Q: How does a binder grip a site where nonpolar strand side chains and exposed backbone lie among charged residues? The target is osmotically inducible protein C from Bacillales, and the binder is a helical, 90-residue minibinder.

Target: MSQLIQFKVEGKGNGMRTDAMAGKHQIAIDEPESFGGKDSAIDPLSAFLSSLMACENVMAQIIAQEMKFDLKGISFEVEGNLDIRGLMGDLEVKPYFKNVRVLAYVETSESQERIDELQKNVDIRCPIFRTLKDAGIPIENCWVKATVTV

Starting binder: GKAKDLKKLIDTAKEIRKDKNPSDIKFKLAVLYQEVNRTIDKNERDKASGDYSEEFDRILKRISKAANVLLKNFTPENVEKFFDFMMSLQ

Structure prediction before any mutation:
């Protein structure tokens, strides 16, 4: 039985800047001046990677609770590489990310093996991770134990 | 055995050291750190079979701490210190 939930985002472009609303919440996205923007907000590709980071975090919070995993904190480094020639108009060059990497630092009393279990469950259930993976984008995900801050 | 497992970790560090791209080096060192932590967990489980090595545990925990410090403050100096440390374990 389907339980579809709609997500809707509405917005307006002004030059290269986009202001978007999801309900009462808003986000601004722009480009650096070297790309013709005004450097007033995060660029679209970095915003996309940030949404992956955020989805991984949300799923980690939910699944850690299910597992009774001691999740004291989590931070991320996410990067993606693409060949700029595609978006610049070379139609022989694919414009999408050639690869994406996620490095997560998990602050926890748990073992690395338990971190591995958490990561596996997060990646299976994260909609944004699965969208990339199931689309065939090479994606690497490495979750390691962070030093506990005093 | 434990000596073979340690050699694999050291050899992995040697291969990472050959890489020219700093971003690739950091990610590969994070993967190495992950593997070190997994090895610590495995050695701990070996207590049940009597195959636990306290000396191996101490070495692995030194590697784990060094890798963690490096990842928190990822500089060329700290990368070189980490590799020098790993080579000293040979």
């Amino acid at each position: 039985m389907s339980q579809l939930i709609q997500f809707k985002v509405e917005g307006k472009g002004n030059g290269m800047r986009t202001d978007a609303m999801a309900g009462k919440h808003q986000i601004a996205i722009d480009e650096p001046e070297s790309f013709g923007g005004k450097d007033s907000a995060i660029d679209p590709l970095s915003a996309f990677l940030s949404s992956l980071m955020a989805c991984e975090n949300v799923m980690a919070q939910i699944i850690a609770q299910e597992m009774k995993f001691d999740l004291k904190g989590i931070s991320f480094e996410v990067e993606g590489n693409l060949d700029i020639r595609g978006l610049m108009g070379d139609l022989e060059v694919k414009p999408y990310f050639k690869n994406v990497r996620v490095l997560a630092y998990v602050e926890t009393s748990e073992s690395q093996e338990r971190i591995d279990e958490l990561q596996k469950n997060v990646d299976i259930r994260c909609p944004i991770f699965r969208t990339l993976k199931d689309a065939g984008i090479p994606i690497e995900n490495c979750w390691v134990k962070a030093t506990v801050t005093v | 055995g434990k000596a073979k497992d340690l050699k694999k970790l050291i050899d992995t560090a040697k291969e990472i050291r050959k890489d020219k791209n700093p971003s690739d080096i950091k990610f590969k060192l994070a993967v190495l750190y992950q593997e070190v932590n997994r090895t610590i967990d495995k050695n701990e489980r070996d207590k049940a079979s009597g195959d636990y090595s306290e000396e191996f545990d101490r070495i692995l925990k030194r590697i784990s701490k060094a890798a963690n410090v490096l990842l928190k403050n990822f500089t060329p100096e700290n990368v070189e210190k980490f590799f020098d440390f790993m080579m000293s374990l040979q």

A: It has to cover nonpolar surface while finding partners for polar groups that give up water. All structures and outcomes here are computed rather than measured, so they may be mistaken. Each mutant is compared with the template, the best design so far.

Q: What does D41S do in binder helix 2?

A: It comes out behind in the prediction. D41 hydrogen-bonds to the backbone of target Q112 and E113, whereas serine only grazes S111 and E113. Losing those bonds probably outweighs removing a negative charge near E113.

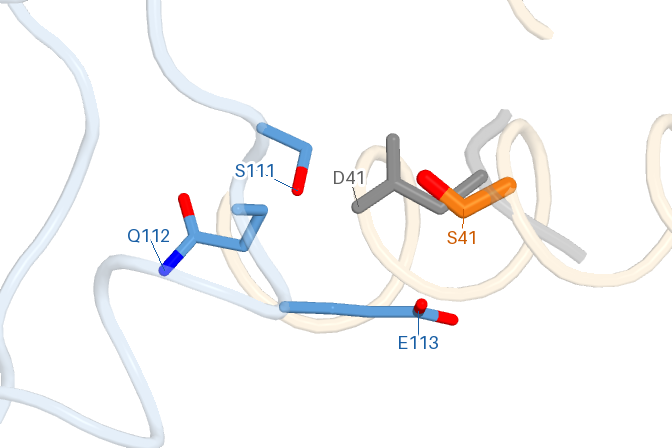
D41S beside target S111, Q112 and E113, with the old side chain gray, the new one orange and target residues blue. Throughout, dashed lines are the polar contacts of just the one model drawn; some don't hold up in repeat predictions, and the text doesn't count them.

Q: And K26L with Y33D, on the same helix?

A: The modelled interaction gets weaker. Leucine gives up K26's salt bridge to target E77. Aspartate loses Y33's packing against target V144 and K145 and its hydrogen bond to the K145 backbone. Either loss could be responsible.

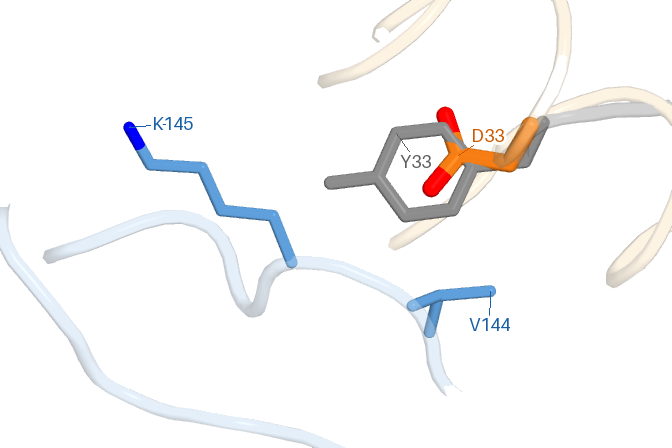
Y33D beside target V144 and K145.

Q: What if R38Y accompanies D41S?

A: This mutant falls far behind in the prediction. Serine again loses the backbone bonds, and tyrosine trades R38's salt bridge with target D116 for packing against E113. Since D41S alone costs less, that bridge probably matters.

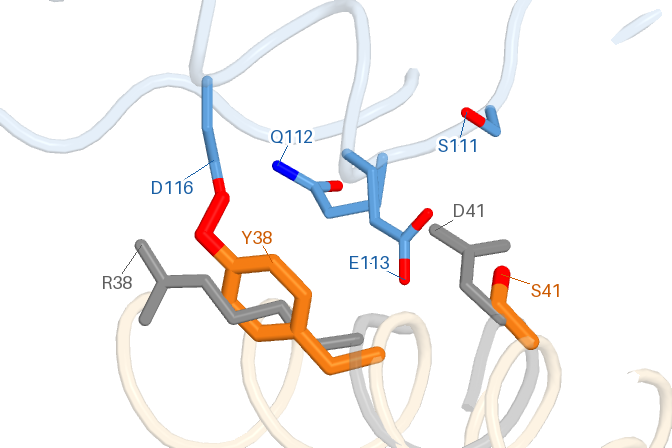
R38Y and D41S with target S111, Q112, E113 and D116.

Q: How about F27L in helix 2 with L71M in helix 3?

A: The modelled interaction becomes much weaker. F27 lies against target R101, E140 and C142; leucine loses C142, as does binder V31. Methionine gains packing on target Y105, so the missing ring is the likelier cause, though neither mutation is isolated.

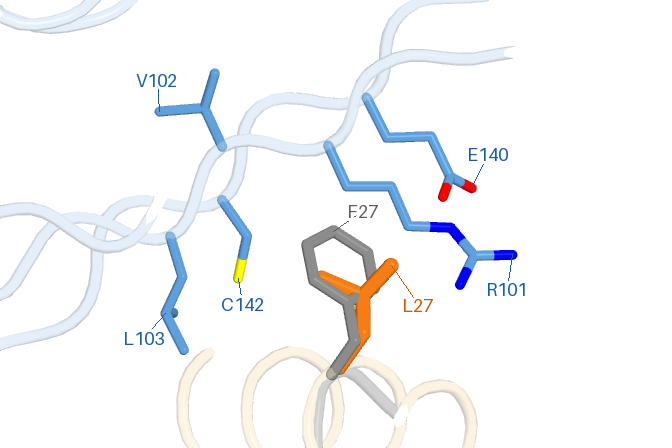
F27L near target R101, L103, E140 and C142.

Q: What happens with A30R in helix 2?

A: The prediction puts it far behind. Alanine's methyl group rests on target L103, while arginine cannot be placed reliably. There may be too little room for a long, charged side chain.

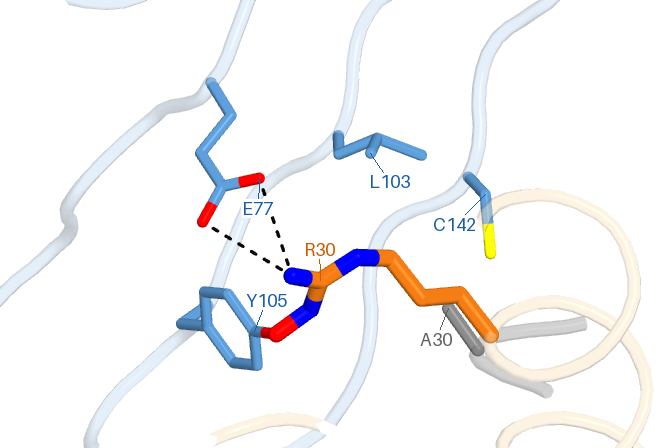
A30R among target E77, L103, Y105 and C142.

Q: And Y33F?

A: It comes out ahead in the prediction and becomes the template. Phenylalanine stays against target V144 but loses the K145 contacts, while binder L71 settles against target Y105. The ring seems more useful here than the hydroxyl.

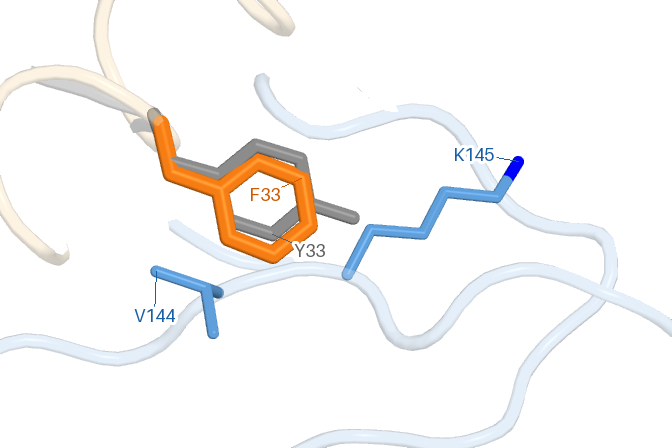
Y33F beside target V144 and K145.

Q: What about D41E with K65A in helix 3?

A: The prediction is essentially level, so the template stays. Glutamate preserves the bonds to the target's Q112 and E113 backbone, and alanine removes only a glancing contact with target T147.

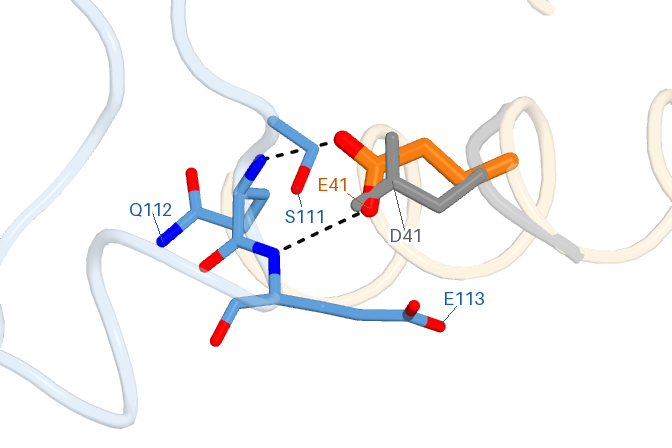
D41E beside target S111, Q112 and E113.

Q: How does N68K, also in helix 3, fare?

A: It weakens the modelled interaction. Asparagine sits against target T147 and hydrogen-bonds to it; lysine merely brushes A146 and T147. The short amide apparently fits better.

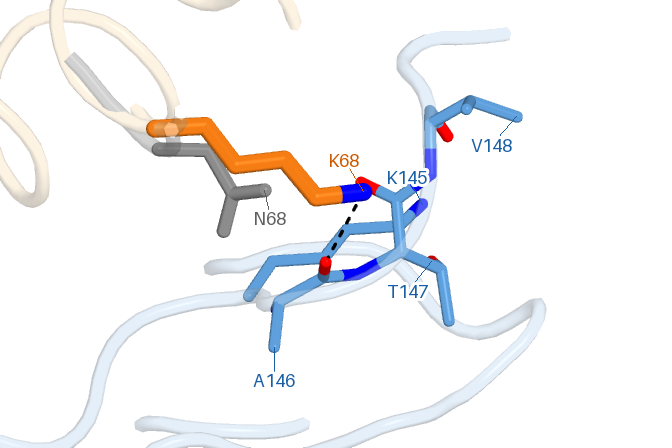
N68K near target K145, A146 and T147.

Q: Back in helix 2, what does Q34R do?

A: The modelled interaction gets stronger, and R34 joins F33 in the template. Arginine keeps glutamine's packing on target Q112 and C142, but bonds to the backbone of N141 instead of W143. Its positive charge may also suit nearby target D116, although no salt bridge appears.

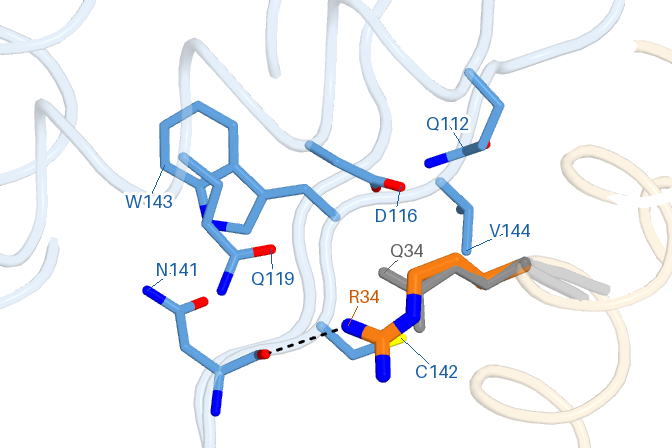
Q34R among target Q112, D116, N141, C142 and W143.

Q: And R34E?

A: That lands far behind in the prediction. Glutamate contacts target C142, W143 and V144 and swaps the N141 backbone bond for one to W143, but it brings negative charge close to D116. Repulsion would fit the order here: arginine, then glutamine, then glutamate.

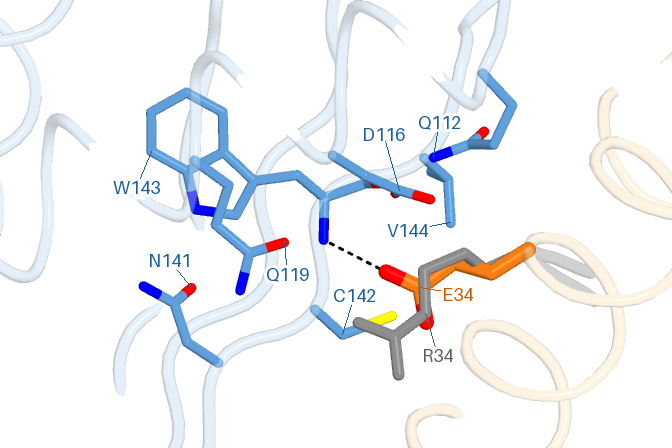
R34E among target Q112, D116, C142, W143 and V144.

Q: What comes of A30T with L71Y?

A: The pair comes out behind in the prediction. Threonine touches target V144 as well as L103, tyrosine keeps leucine's contact with target Y105, and binder R34 loses its backbone bond. Crowding at position 30 would agree with A30R, but tyrosine could contribute.

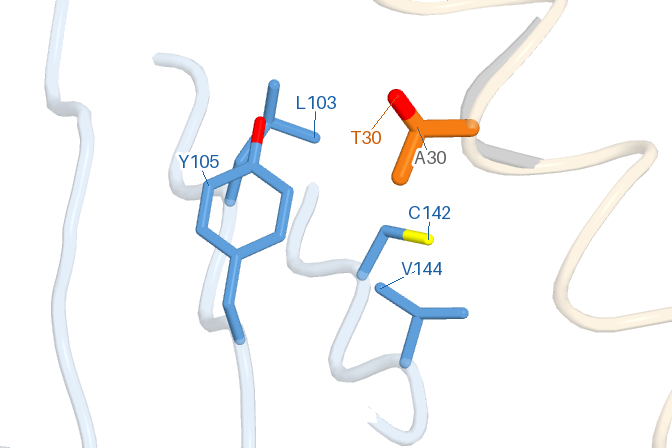
A30T among target L103, Y105, C142 and V144.

Q: And F33E with R45I, both in helix 2?

A: Together they weaken the modelled interaction. Glutamate still reaches target V144, but puts a charge where a ring met nonpolar surface. Isoleucine loses R45's salt bridge to target E113. New hydrogen bonds from binder N68 apparently cannot compensate.

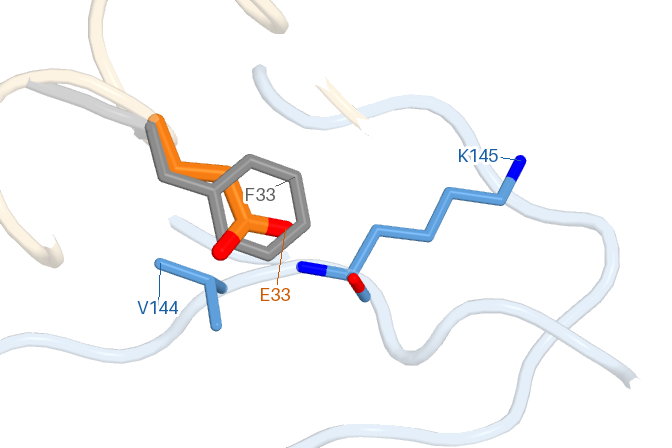
F33E beside target V144 and K145.

Q: What about S49T, farther along helix 2?

A: The prediction hardly moves. Neither side chain makes lasting contact with the target, and the template keeps serine.

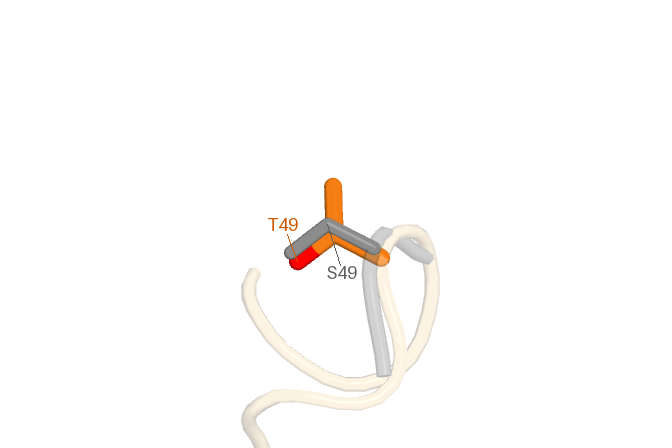
S49T, with no target residue close enough to draw.

Q: And K8R in helix 1?

A: The modelled interaction stays about the same, so K8 remains. Neither residue engages the target steadily, and a hydrogen bond gained between binder N68 and target T147 brings no evident benefit.

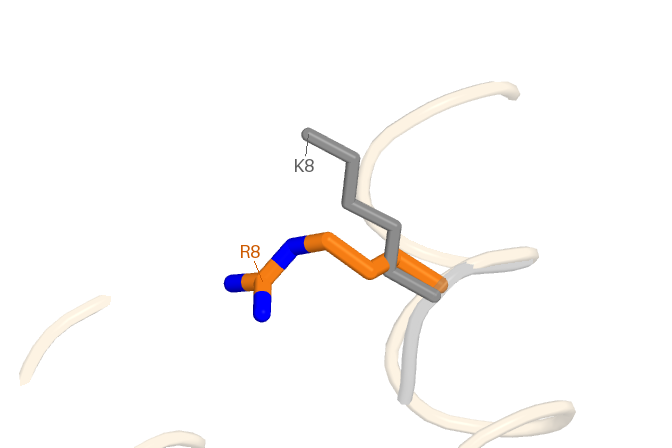
K8R, with no target residue near enough to show.

Q: How do D24Y and D41N fare in helix 2?

A: They come out behind in the prediction. Tyrosine replaces D24's salt bridge to target R101 with packing there and a hydrogen bond to E140. Asparagine keeps D41's backbone bonds without the like charge near target E113. The lost bridge may be the cost, or a neutral amide may accept those bonds less strongly.

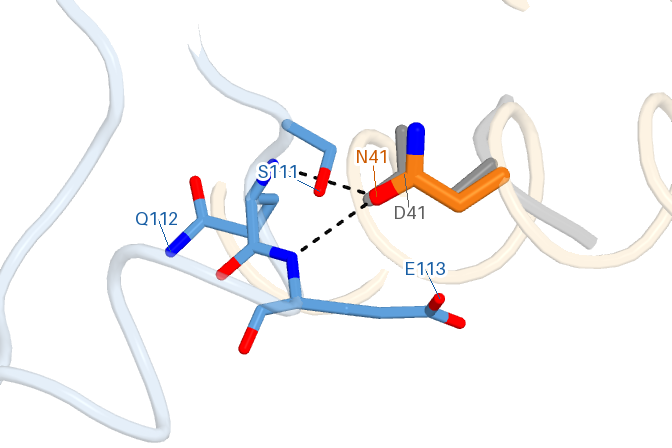
D41N beside target S111, Q112 and E113.

Q: What does D41H do alone?

A: The modelled interaction gets weaker. Histidine lies against target S111 and E113 and hydrogen-bonds to E113, but loses aspartate's bonds to the Q112 and E113 backbone. A carboxylate probably suits those backbone NH groups better.

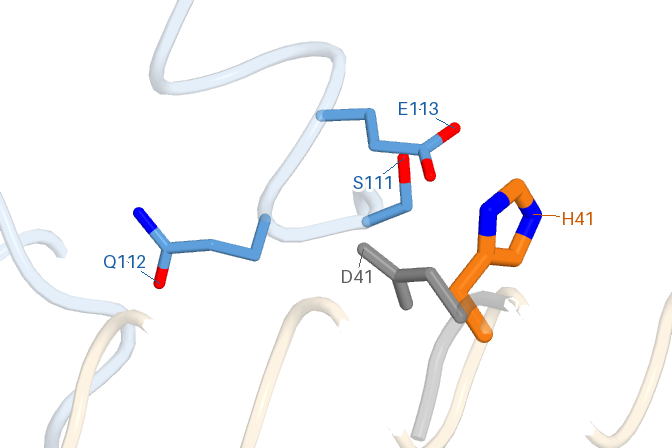
D41H beside target S111, Q112 and E113.

Q: How about D19E in a binder loop, with L71F?

A: This mutant comes out ahead in the prediction, and both mutations enter the template. Position 19 has no lasting target contact either way. Phenylalanine, like leucine, meets target Y105, while binder R34 gains packing on target V144, binder K72 reaches target T147, and binder N37 bonds to the target's K145 backbone. Ring-against-ring packing is a plausible cause, but the two mutations' effects cannot be separated.

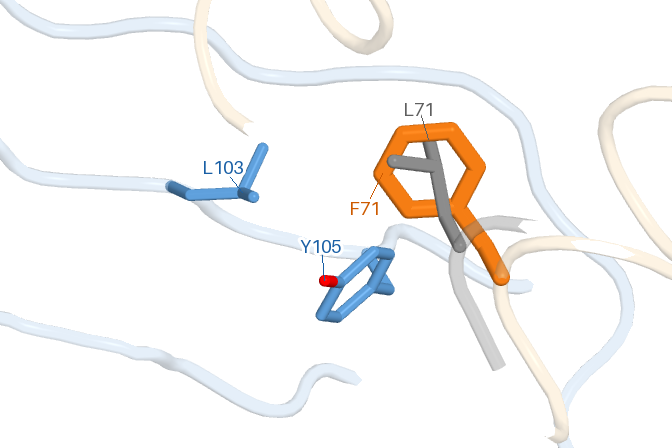
L71F near target L103 and Y105.

Q: And S23D in helix 2 with D41S?

A: The prediction places it behind. S23's hydrogen bond to target E79 gives way to two neighboring negative charges. S41 bonds to target E113 but loses the backbone bonds. D41S is already unfavorable alone in an earlier template, so the share of S23D is uncertain.

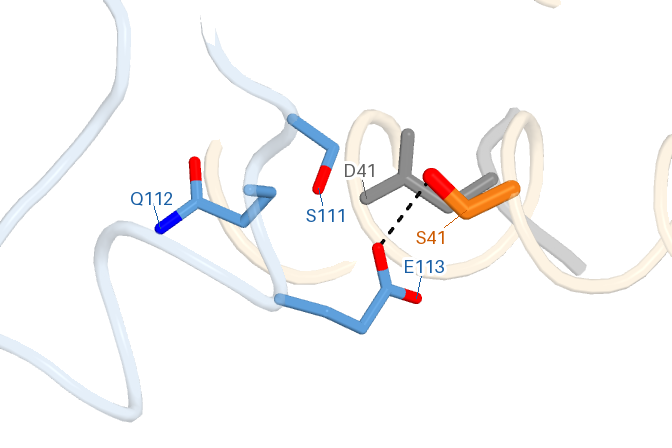
D41S beside target S111, Q112 and E113.

Q: Which design is best overall?

A: The one carrying D19E, Y33F, Q34R and L71F. It comes out far ahead of the start in the prediction, with a confidently modelled interface.

Final binder: GKAKDLKKLIDTAKEIRKEKNPSDIKFKLAVLFREVNRTIDKNERDKASGDYSEEFDRILKRISKAANVLFKNFTPENVEKFFDFMMSLQ

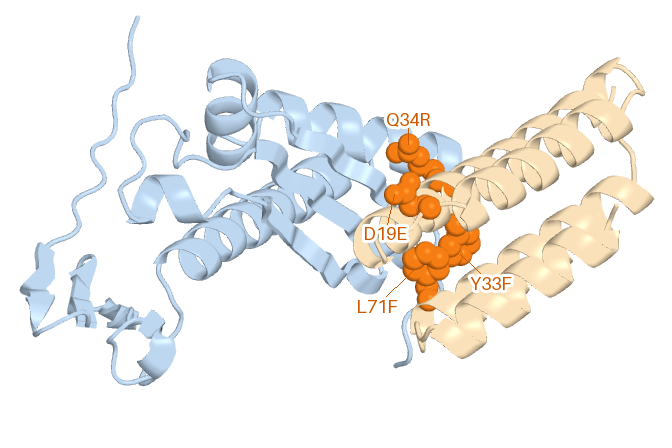
The final complex, with the target pale blue, the binder pale orange and side chains that differ from the start as orange spheres.

Q: What does this target want from a binder?

A: The predictions favor an interface carried by helix 2, with a nonpolar center: F27 and V31 against target C142, a small A30 against L103, and F33 against V144. Around it they favor arginine at binder position 34 and a carboxylate at 41 for the target's Q112 and E113 backbone. Helix 3 adds a short amide at 68 near target T147 and, less certainly, phenylalanine at 71 against Y105.

The favored design also keeps binder D24, K26, R38 and R45 paired with target R101, E77, D116 and E113, respectively, though none of these is mutated alone. The predictions argue against bulk at binder position 30, an acid at 34, serine or histidine at 41 and lysine at 68, and probably against acids at 23 or 33 and losing the ring at 27.